Target, a DUF1858 domain-containing protein from Bacillota: MARTITKDMLIPEILEMDPYIANMLMAQGMHCISCYAAAGESLAEAMFVHGYSADDIDVMVNELNDYLKQKEEYEAENDAEARKAAGVEPADASSENV

Starting design, a 93-residue minibinder: SLEKKLRFANMILRVVKRDVNGFYPEALAVPEMLETGITRAENDMAMLRDLIRTFEKGDQKDPEIREILRELRKYYRKVERILKRLKEKHAAN

Co-folded model of the target and the binder:
């Protein structure tokens, strides 16, 4: 369902998935994201060149994918609530207080 | 569910708190970091704004909703002030 980031994906591909990904990459010290995007480097290549270990790269990939998964779940909750507000609620509507 | 919405909001708050306590003070001190700082602040504010709008639709008597809104609005204002300072310094260059 959700798109998954791998360490071998190119920086431009990853940035197109979500605008906030830039914030997460910059938080790890990759301040010149556009430089890496112009070079056509993968996430792993960019991080390795800047002294990150293989473990650091795995942590970054996991953090990005956790973000995408949680955002997808969040958006799905909002979409479900919007449809419920627009239509007739099923029997479980009596138990909802949010 | 409210749990999933709260989980995501708390994750974003953790990232924004890290930015407020670490990155933004550095970006305000280093002219080369001003443009990056502005972009990052605009993205933080956009995310916080979306979350605020989400929880404003919830039950305002629910203590969890009141608490998360208080935190989201607090950091929205902090980042808003930081963004203004970043833009002022950037324009002076």

The site is largely helical. One part runs from the target's Pro19 to the loop residue His31 and includes Tyr20, Asn23, Met26 and Ala27. The other presents Tyr67, Gln70, Lys71 and Tyr74, with acidic residues nearby. The binder lays two helices across this surface.

All structures and binding outcomes here are computed predictions, not measurements. Each trial makes one or more swaps in the template, the best design so far, and is judged against it.

Trial 1 is K5Y. The binder's Lys5, in helix 1, lies against the target's Tyr74 and Glu77 and forms a salt bridge with Glu81. Predicted binding is essentially unchanged, so the template stays. Tyrosine gives up the bridge but hydrogen bonds to the backbone of Glu77 and Asn78, perhaps an even trade.

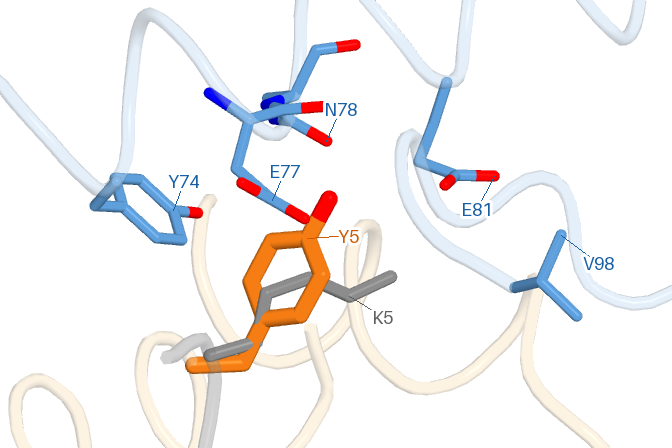
K5Y near the target's Tyr74, Glu77, Asn78 and Glu81, with the old side chain gray, the new one orange and target residues blue. Throughout, dashed lines are the polar contacts of just the one model drawn; the text goes by what most predictions agree on, which may be fewer bonds.

Trial 2, N43R, changes a helix 2 residue that touches the target's Tyr20 and hydrogen bonds to Asn23. The swap is predicted to strengthen binding, and Arg43 enters the template. Arginine keeps the same partners, while the binder's Arg40 shifts a hydrogen bond from the backbone of Met26 to that of Asn23. The longer side chain may cover this patch better, though the contacts alone do not explain the gain.

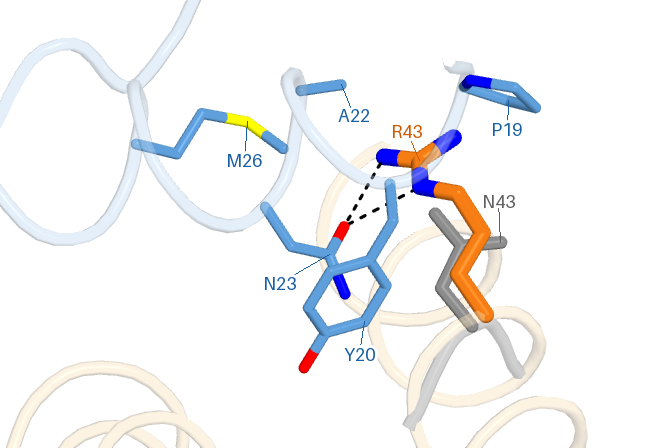
N43R with the target's Pro19, Tyr20, Ala22, Asn23 and Met26.

Next door, the binder's Asp44 hydrogen bonds to the target's Tyr20 and Asn23. Trial 3 makes it valine, D44V. This is expected to hurt badly and is dropped. Valine only grazes those residues, and the binder's Arg40 and Arg43 each lose a hydrogen bond to Asn23. The carboxylate probably organizes a polar network that a hydrocarbon side chain cannot support.

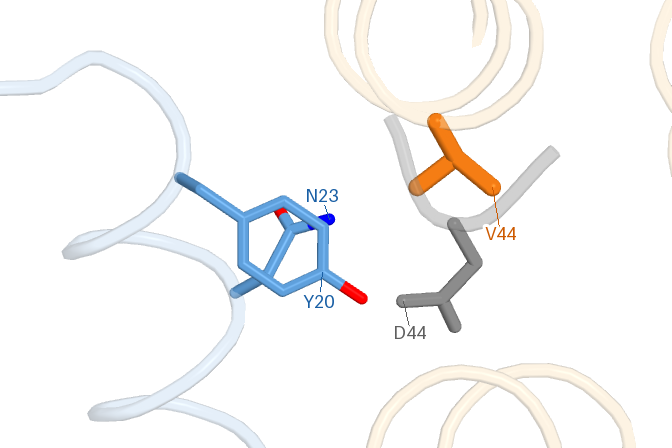
D44V opposite the target's Tyr20 and Asn23.

In trial 4, M33H replaces a helix 2 methionine resting against the target's His31. The prediction hardly moves, and Met33 stays. Histidine finds no lasting partner, which suggests that this contact contributes little.

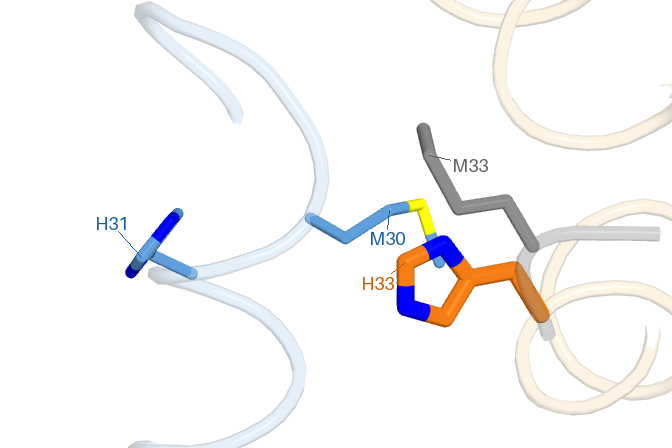
M33H near the target's Met30 and His31.

Trial 5 is R40V/R43A. Both binder arginines hydrogen bond to the target's Asn23; Arg40 also leans on Met26, and Arg43 on Tyr20. The pair is expected neither to help nor to hurt, and is not kept. Val40 makes only glancing contact, Ala43 still touches Tyr20 and Asn23, and the binder's Asp44 loses its bond to Asn23. Since arginine at 43 was favored earlier, shrinking residue 40 may offset its loss.

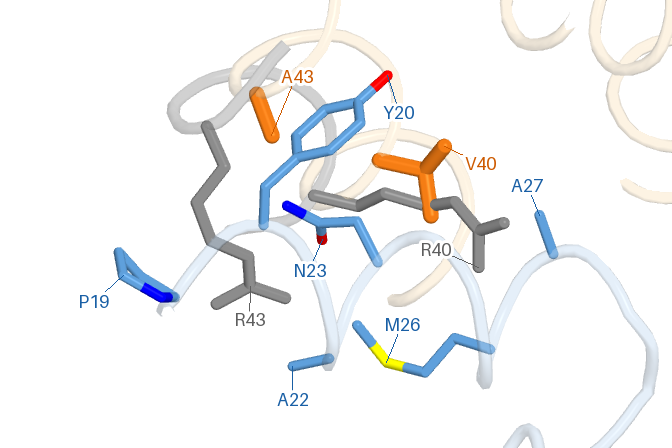
R40V/R43A with the target's Tyr20, Asn23, Met26 and Ala27.

Trial 6 tests F8L in helix 1, where Phe8 nestles among the target's Tyr67, Gln70, Lys71 and Tyr74. Binding is predicted to weaken, so phenylalanine remains. Leucine no longer reaches Gln70, and nearby contacts rearrange. A broad, flat ring probably fills this space better than a smaller, branched side chain.

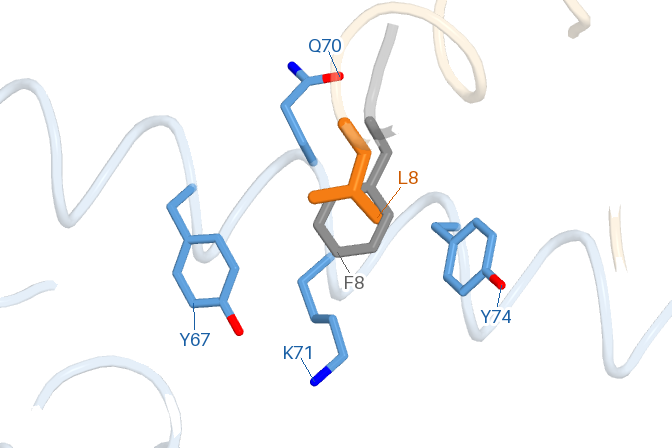
F8L among the target's Tyr67, Gln70, Lys71 and Tyr74.

Trial 7, F8W/R43V, alters that same ring together with the binder's Arg43, which contacts the target's Tyr20 and Asn23. The combination is predicted to weaken binding sharply and is discarded. No reliable bound arrangement emerges. Tryptophan may be too bulky, but valine's share of the loss cannot be separated.

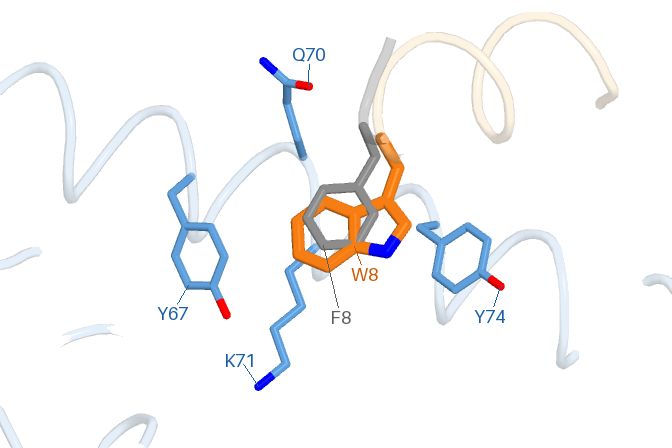
F8W with the target's Tyr67, Gln70, Lys71 and Tyr74.

Trial 8 is K5R/D50E. The binder's Lys5 touches the target's Tyr74 and pairs with Glu81, while Asp50, in helix 2, hydrogen bonds to Tyr74. Expected binding stays about level, and the template stands. Arg5 lies against Tyr74 and Glu77 without the salt bridge, and Glu50 merely brushes Tyr74 and Asn78. Neither original polar bond appears essential.

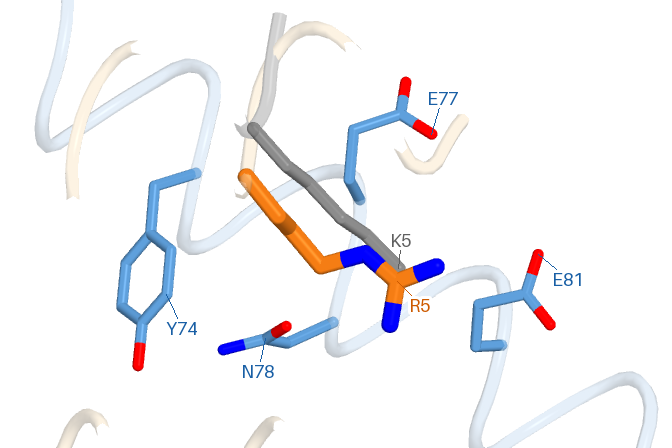
K5R beside the target's Tyr74, Glu77, Asn78 and Glu81.

Trial 9 combines D19E/D44Y. The binder's Asp19, in helix 1, has no consistent partner, whereas Asp44 bonds to the target's Tyr20 and Asn23. A large loss of binding is predicted, and neither swap is kept. Glu19 reaches Ala27, and Tyr44 presses against Tyr20 and Asn23 without hydrogen bonding. Given the valine result, position 44 is the likelier cause.

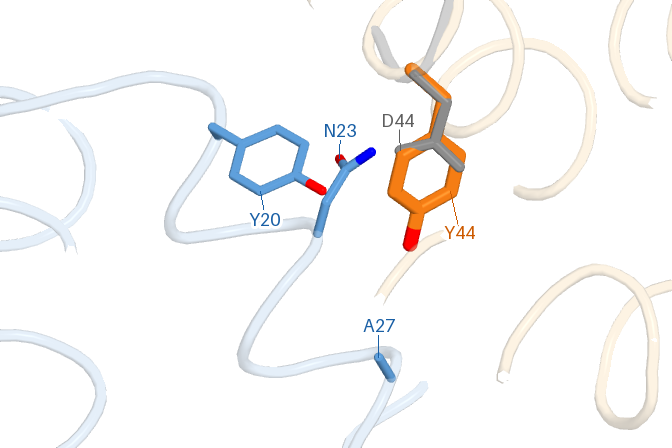
D44Y facing the target's Tyr20, Asn23 and Ala27.

Trial 10, R18V, changes a helix 1 arginine that only skims the target's Ala27 and Gln28. The swap is expected to hurt, so Arg18 stays. Valine makes no stable contact, and the binder's Met33 and Arg40 lose contacts with His31 and Asn23. So light a touch hardly explains the result; valine's poor fit in helices may contribute.

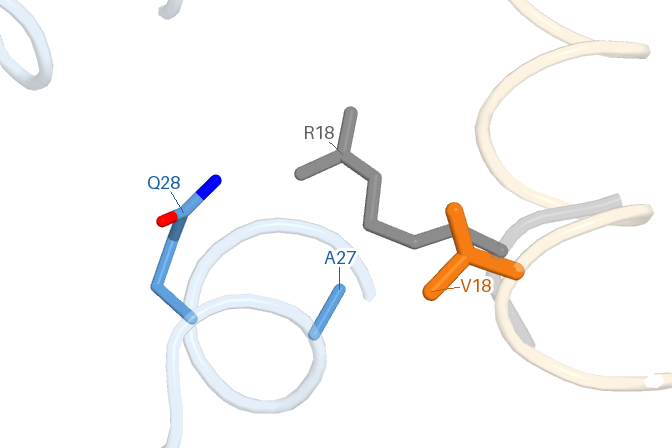
R18V near the target's Ala27 and Gln28.

Trial 11 is E26D/D44K. The binder's Glu26, in helix 1, grazes the target's His31, and Asp44 holds Tyr20 and Asn23. Together the swaps are expected to hurt severely and are set aside. The complex cannot be modelled with confidence. Reversing the charge at 44, beside the binder's own arginines, is a plausible cause, though it is not isolated.

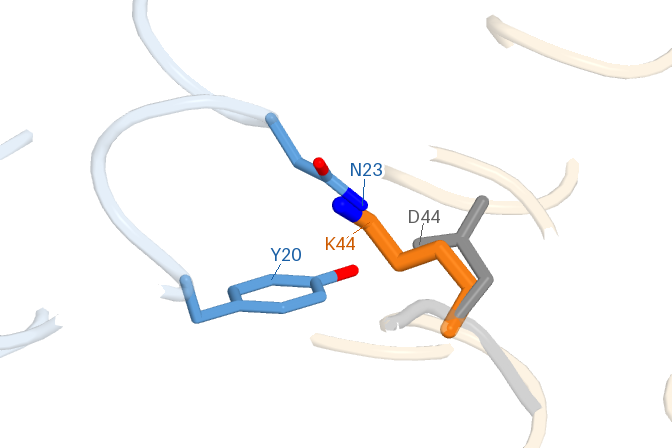
D44K, with the variant laid onto the template's pose, beside the target's Tyr20 and Asn23.

In trial 12, R43L/L51V, the binder's Arg43 starts out against the target's Tyr20 and Asn23, and Leu51, in helix 2, against Tyr74. The pair is predicted to weaken binding, leaving the template as it is. Leu43 touches only Asn23, with no hydrogen bond, and the shorter Val51 scarcely reaches Tyr74. Either loss could be responsible.

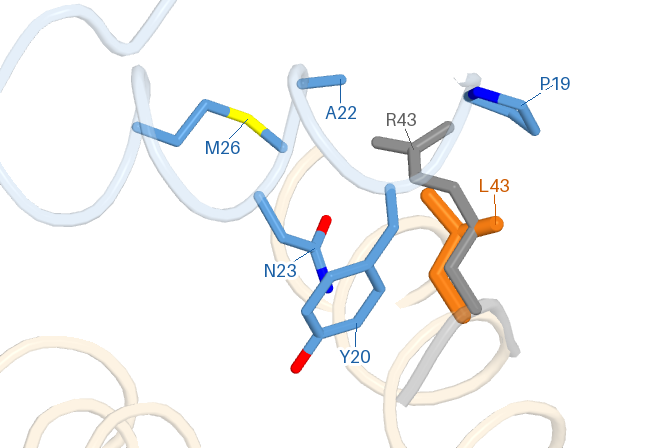
R43L with the target's Pro19, Tyr20, Ala22, Asn23 and Met26.

Trial 13 is D19N/R40A. The binder's Asp19 lacks a regular partner, while Arg40 hydrogen bonds to the target's Asn23 and lies against it and Met26. This pair is expected to help, and both swaps join the template. Asn19 hydrogen bonds to the backbone of Asn23 and Ala27 and touches Met26. Ala40 keeps a backbone bond to Asn23 and the contact with Met26. Removing the long arginine may let helix 1 settle closer, but the credit belongs to the pair.

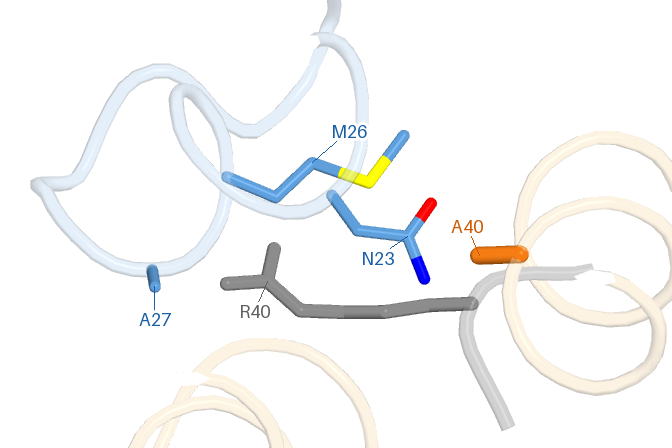
R40A against the target's Asn23, Met26 and Ala27.

Trial 14, K5E/N19D, changes the binder's Lys5, which meets the target's Tyr74 and Glu81, and Asn19, which bonds to the backbone of Asn23 and Ala27. Little change in binding is predicted, so the template holds. Glu5 retains only Tyr74. Asp19 now touches Met26 and bonds to Ala27, as it did not alongside Arg40. This hints that the previous gain owes more to the room made at 40 than to asparagine itself.

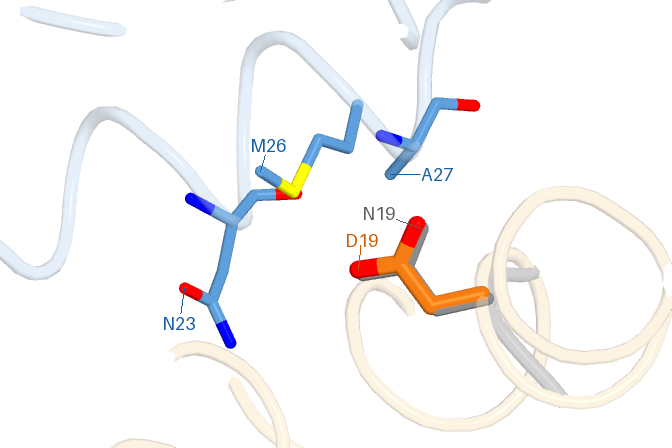
N19D with the target's Asn23, Met26 and Ala27.

Trial 15 is F23L/D50S. The binder's Phe23, in helix 1, rests on the target's Met26 and His31, and Asp50 hydrogen bonds to Tyr74. The swaps are expected to make no real difference and are not adopted. Leucine keeps both packing partners and serine still bonds to Tyr74, so smaller side chains seem adequate here.

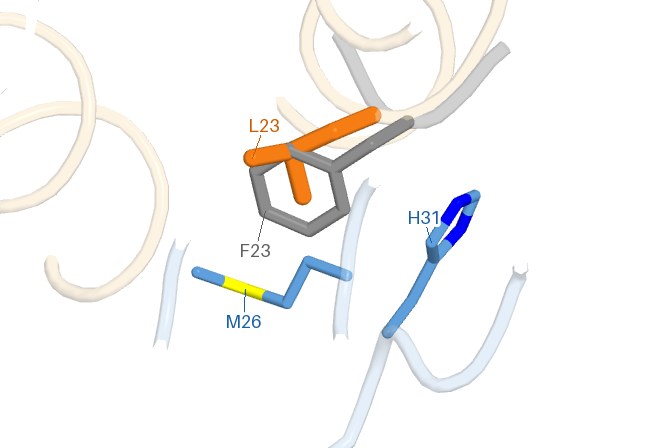
F23L against the target's Met26 and His31.

Trial 16, F8A/D44N, replaces the binder's ring among the target's Tyr67, Gln70, Lys71 and Tyr74, along with its carboxylate at Tyr20 and Asn23. Predicted binding weakens greatly, and the pair is dropped. No trustworthy pose is found. Alanine presumably leaves a cavity and asparagine removes the charge, but this trial cannot show whether Asn44 alone would be tolerated.

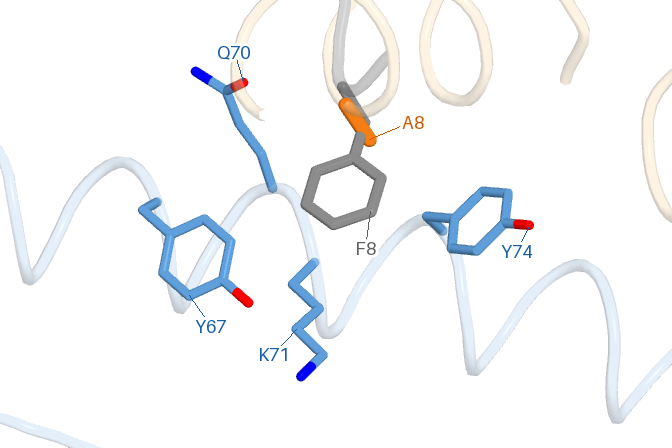
F8A amid the target's Tyr67, Gln70, Lys71 and Tyr74.

Trial 17 is M11F/N93Q. The binder's Met11, in helix 1, lies along the target's Asp66, Tyr67 and Gln70, while the terminal Asn93 has no fixed partner. Binding is predicted to remain much the same, and the template is retained. Phe11 trades Gln70 for Met24 and Glu63, and Gln93 stays free. Position 11 apparently accepts a ring without profiting from it.

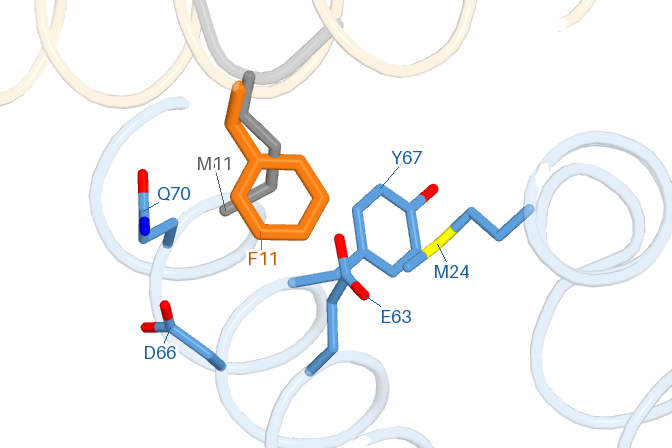
M11F with the target's Met24, Glu63, Asp66, Tyr67 and Gln70.

Trial 18 is A40E/D50V. The binder's Ala40 touches the target's Met26 and bonds through its backbone to Asn23, and Asp50 hydrogen bonds to Tyr74. These swaps are expected to hurt and are not kept. Glu40 adds contact with Asn23, but the binder's Asn19 loses Met26. Val50 meets Tyr74 without a hydrogen bond, and the binder's Thr54 loses its bond to Asn78. Renewed crowding at 40 or lost polarity at 50 could explain the result.

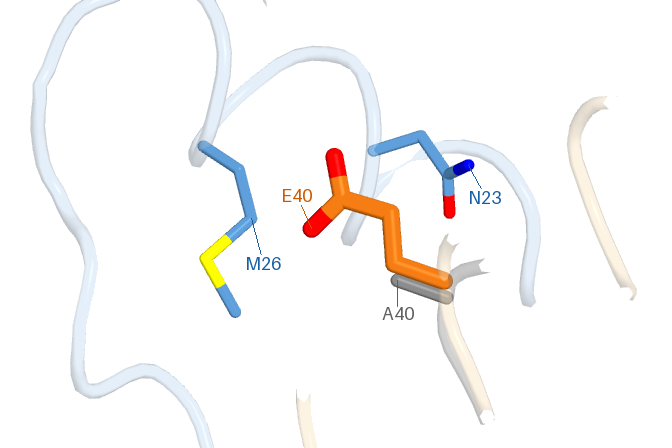
A40E beside the target's Asn23 and Met26.

The best design is the template from trial 13, carrying D19N/R40A/N43R. Its interface is modelled with confidence, and it is predicted to bind far more strongly than the start.

Final design: SLEKKLRFANMILRVVKRNVNGFYPEALAVPEMLETGITAAERDMAMLRDLIRTFEKGDQKDPEIREILRELRKYYRKVERILKRLKEKHAAN

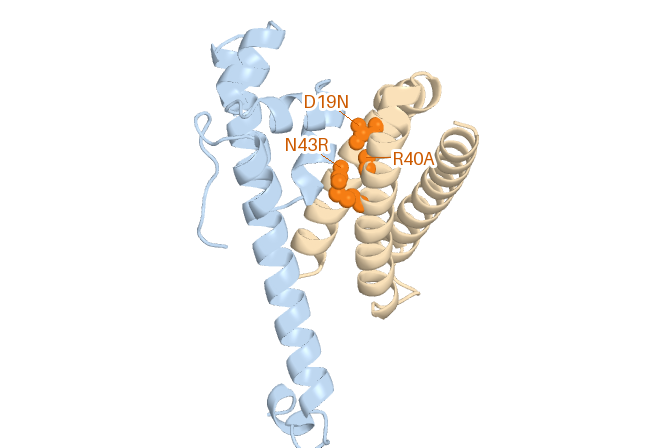
The final complex, with the target pale blue, the binder pale orange and side chains that differ from the start as orange spheres.

The predictions favor a binder with two anchors. Asp44 hydrogen bonds to the target's Tyr20 and Asn23, and Phe8 fills the space among Tyr67, Gln70, Lys71 and Tyr74. Every variant that changes either is predicted to bind more weakly, although only D44V and F8L were tested alone.

Around these anchors, the predictions favor arginine over asparagine at binder position 43, arginine over valine at 18, and a small residue at 40 paired with asparagine or aspartate at 19, close to the target's Met26 and Ala27. On weaker evidence from paired swaps, they favor leucine at 51 and a polar residue at 50, both facing Tyr74. Binder positions 5, 11, 23 and 33 tolerate the alternatives tried. The main things to avoid are replacing the carboxylate at 44, especially with a hydrophobic side chain, and changing the size of the ring at 8.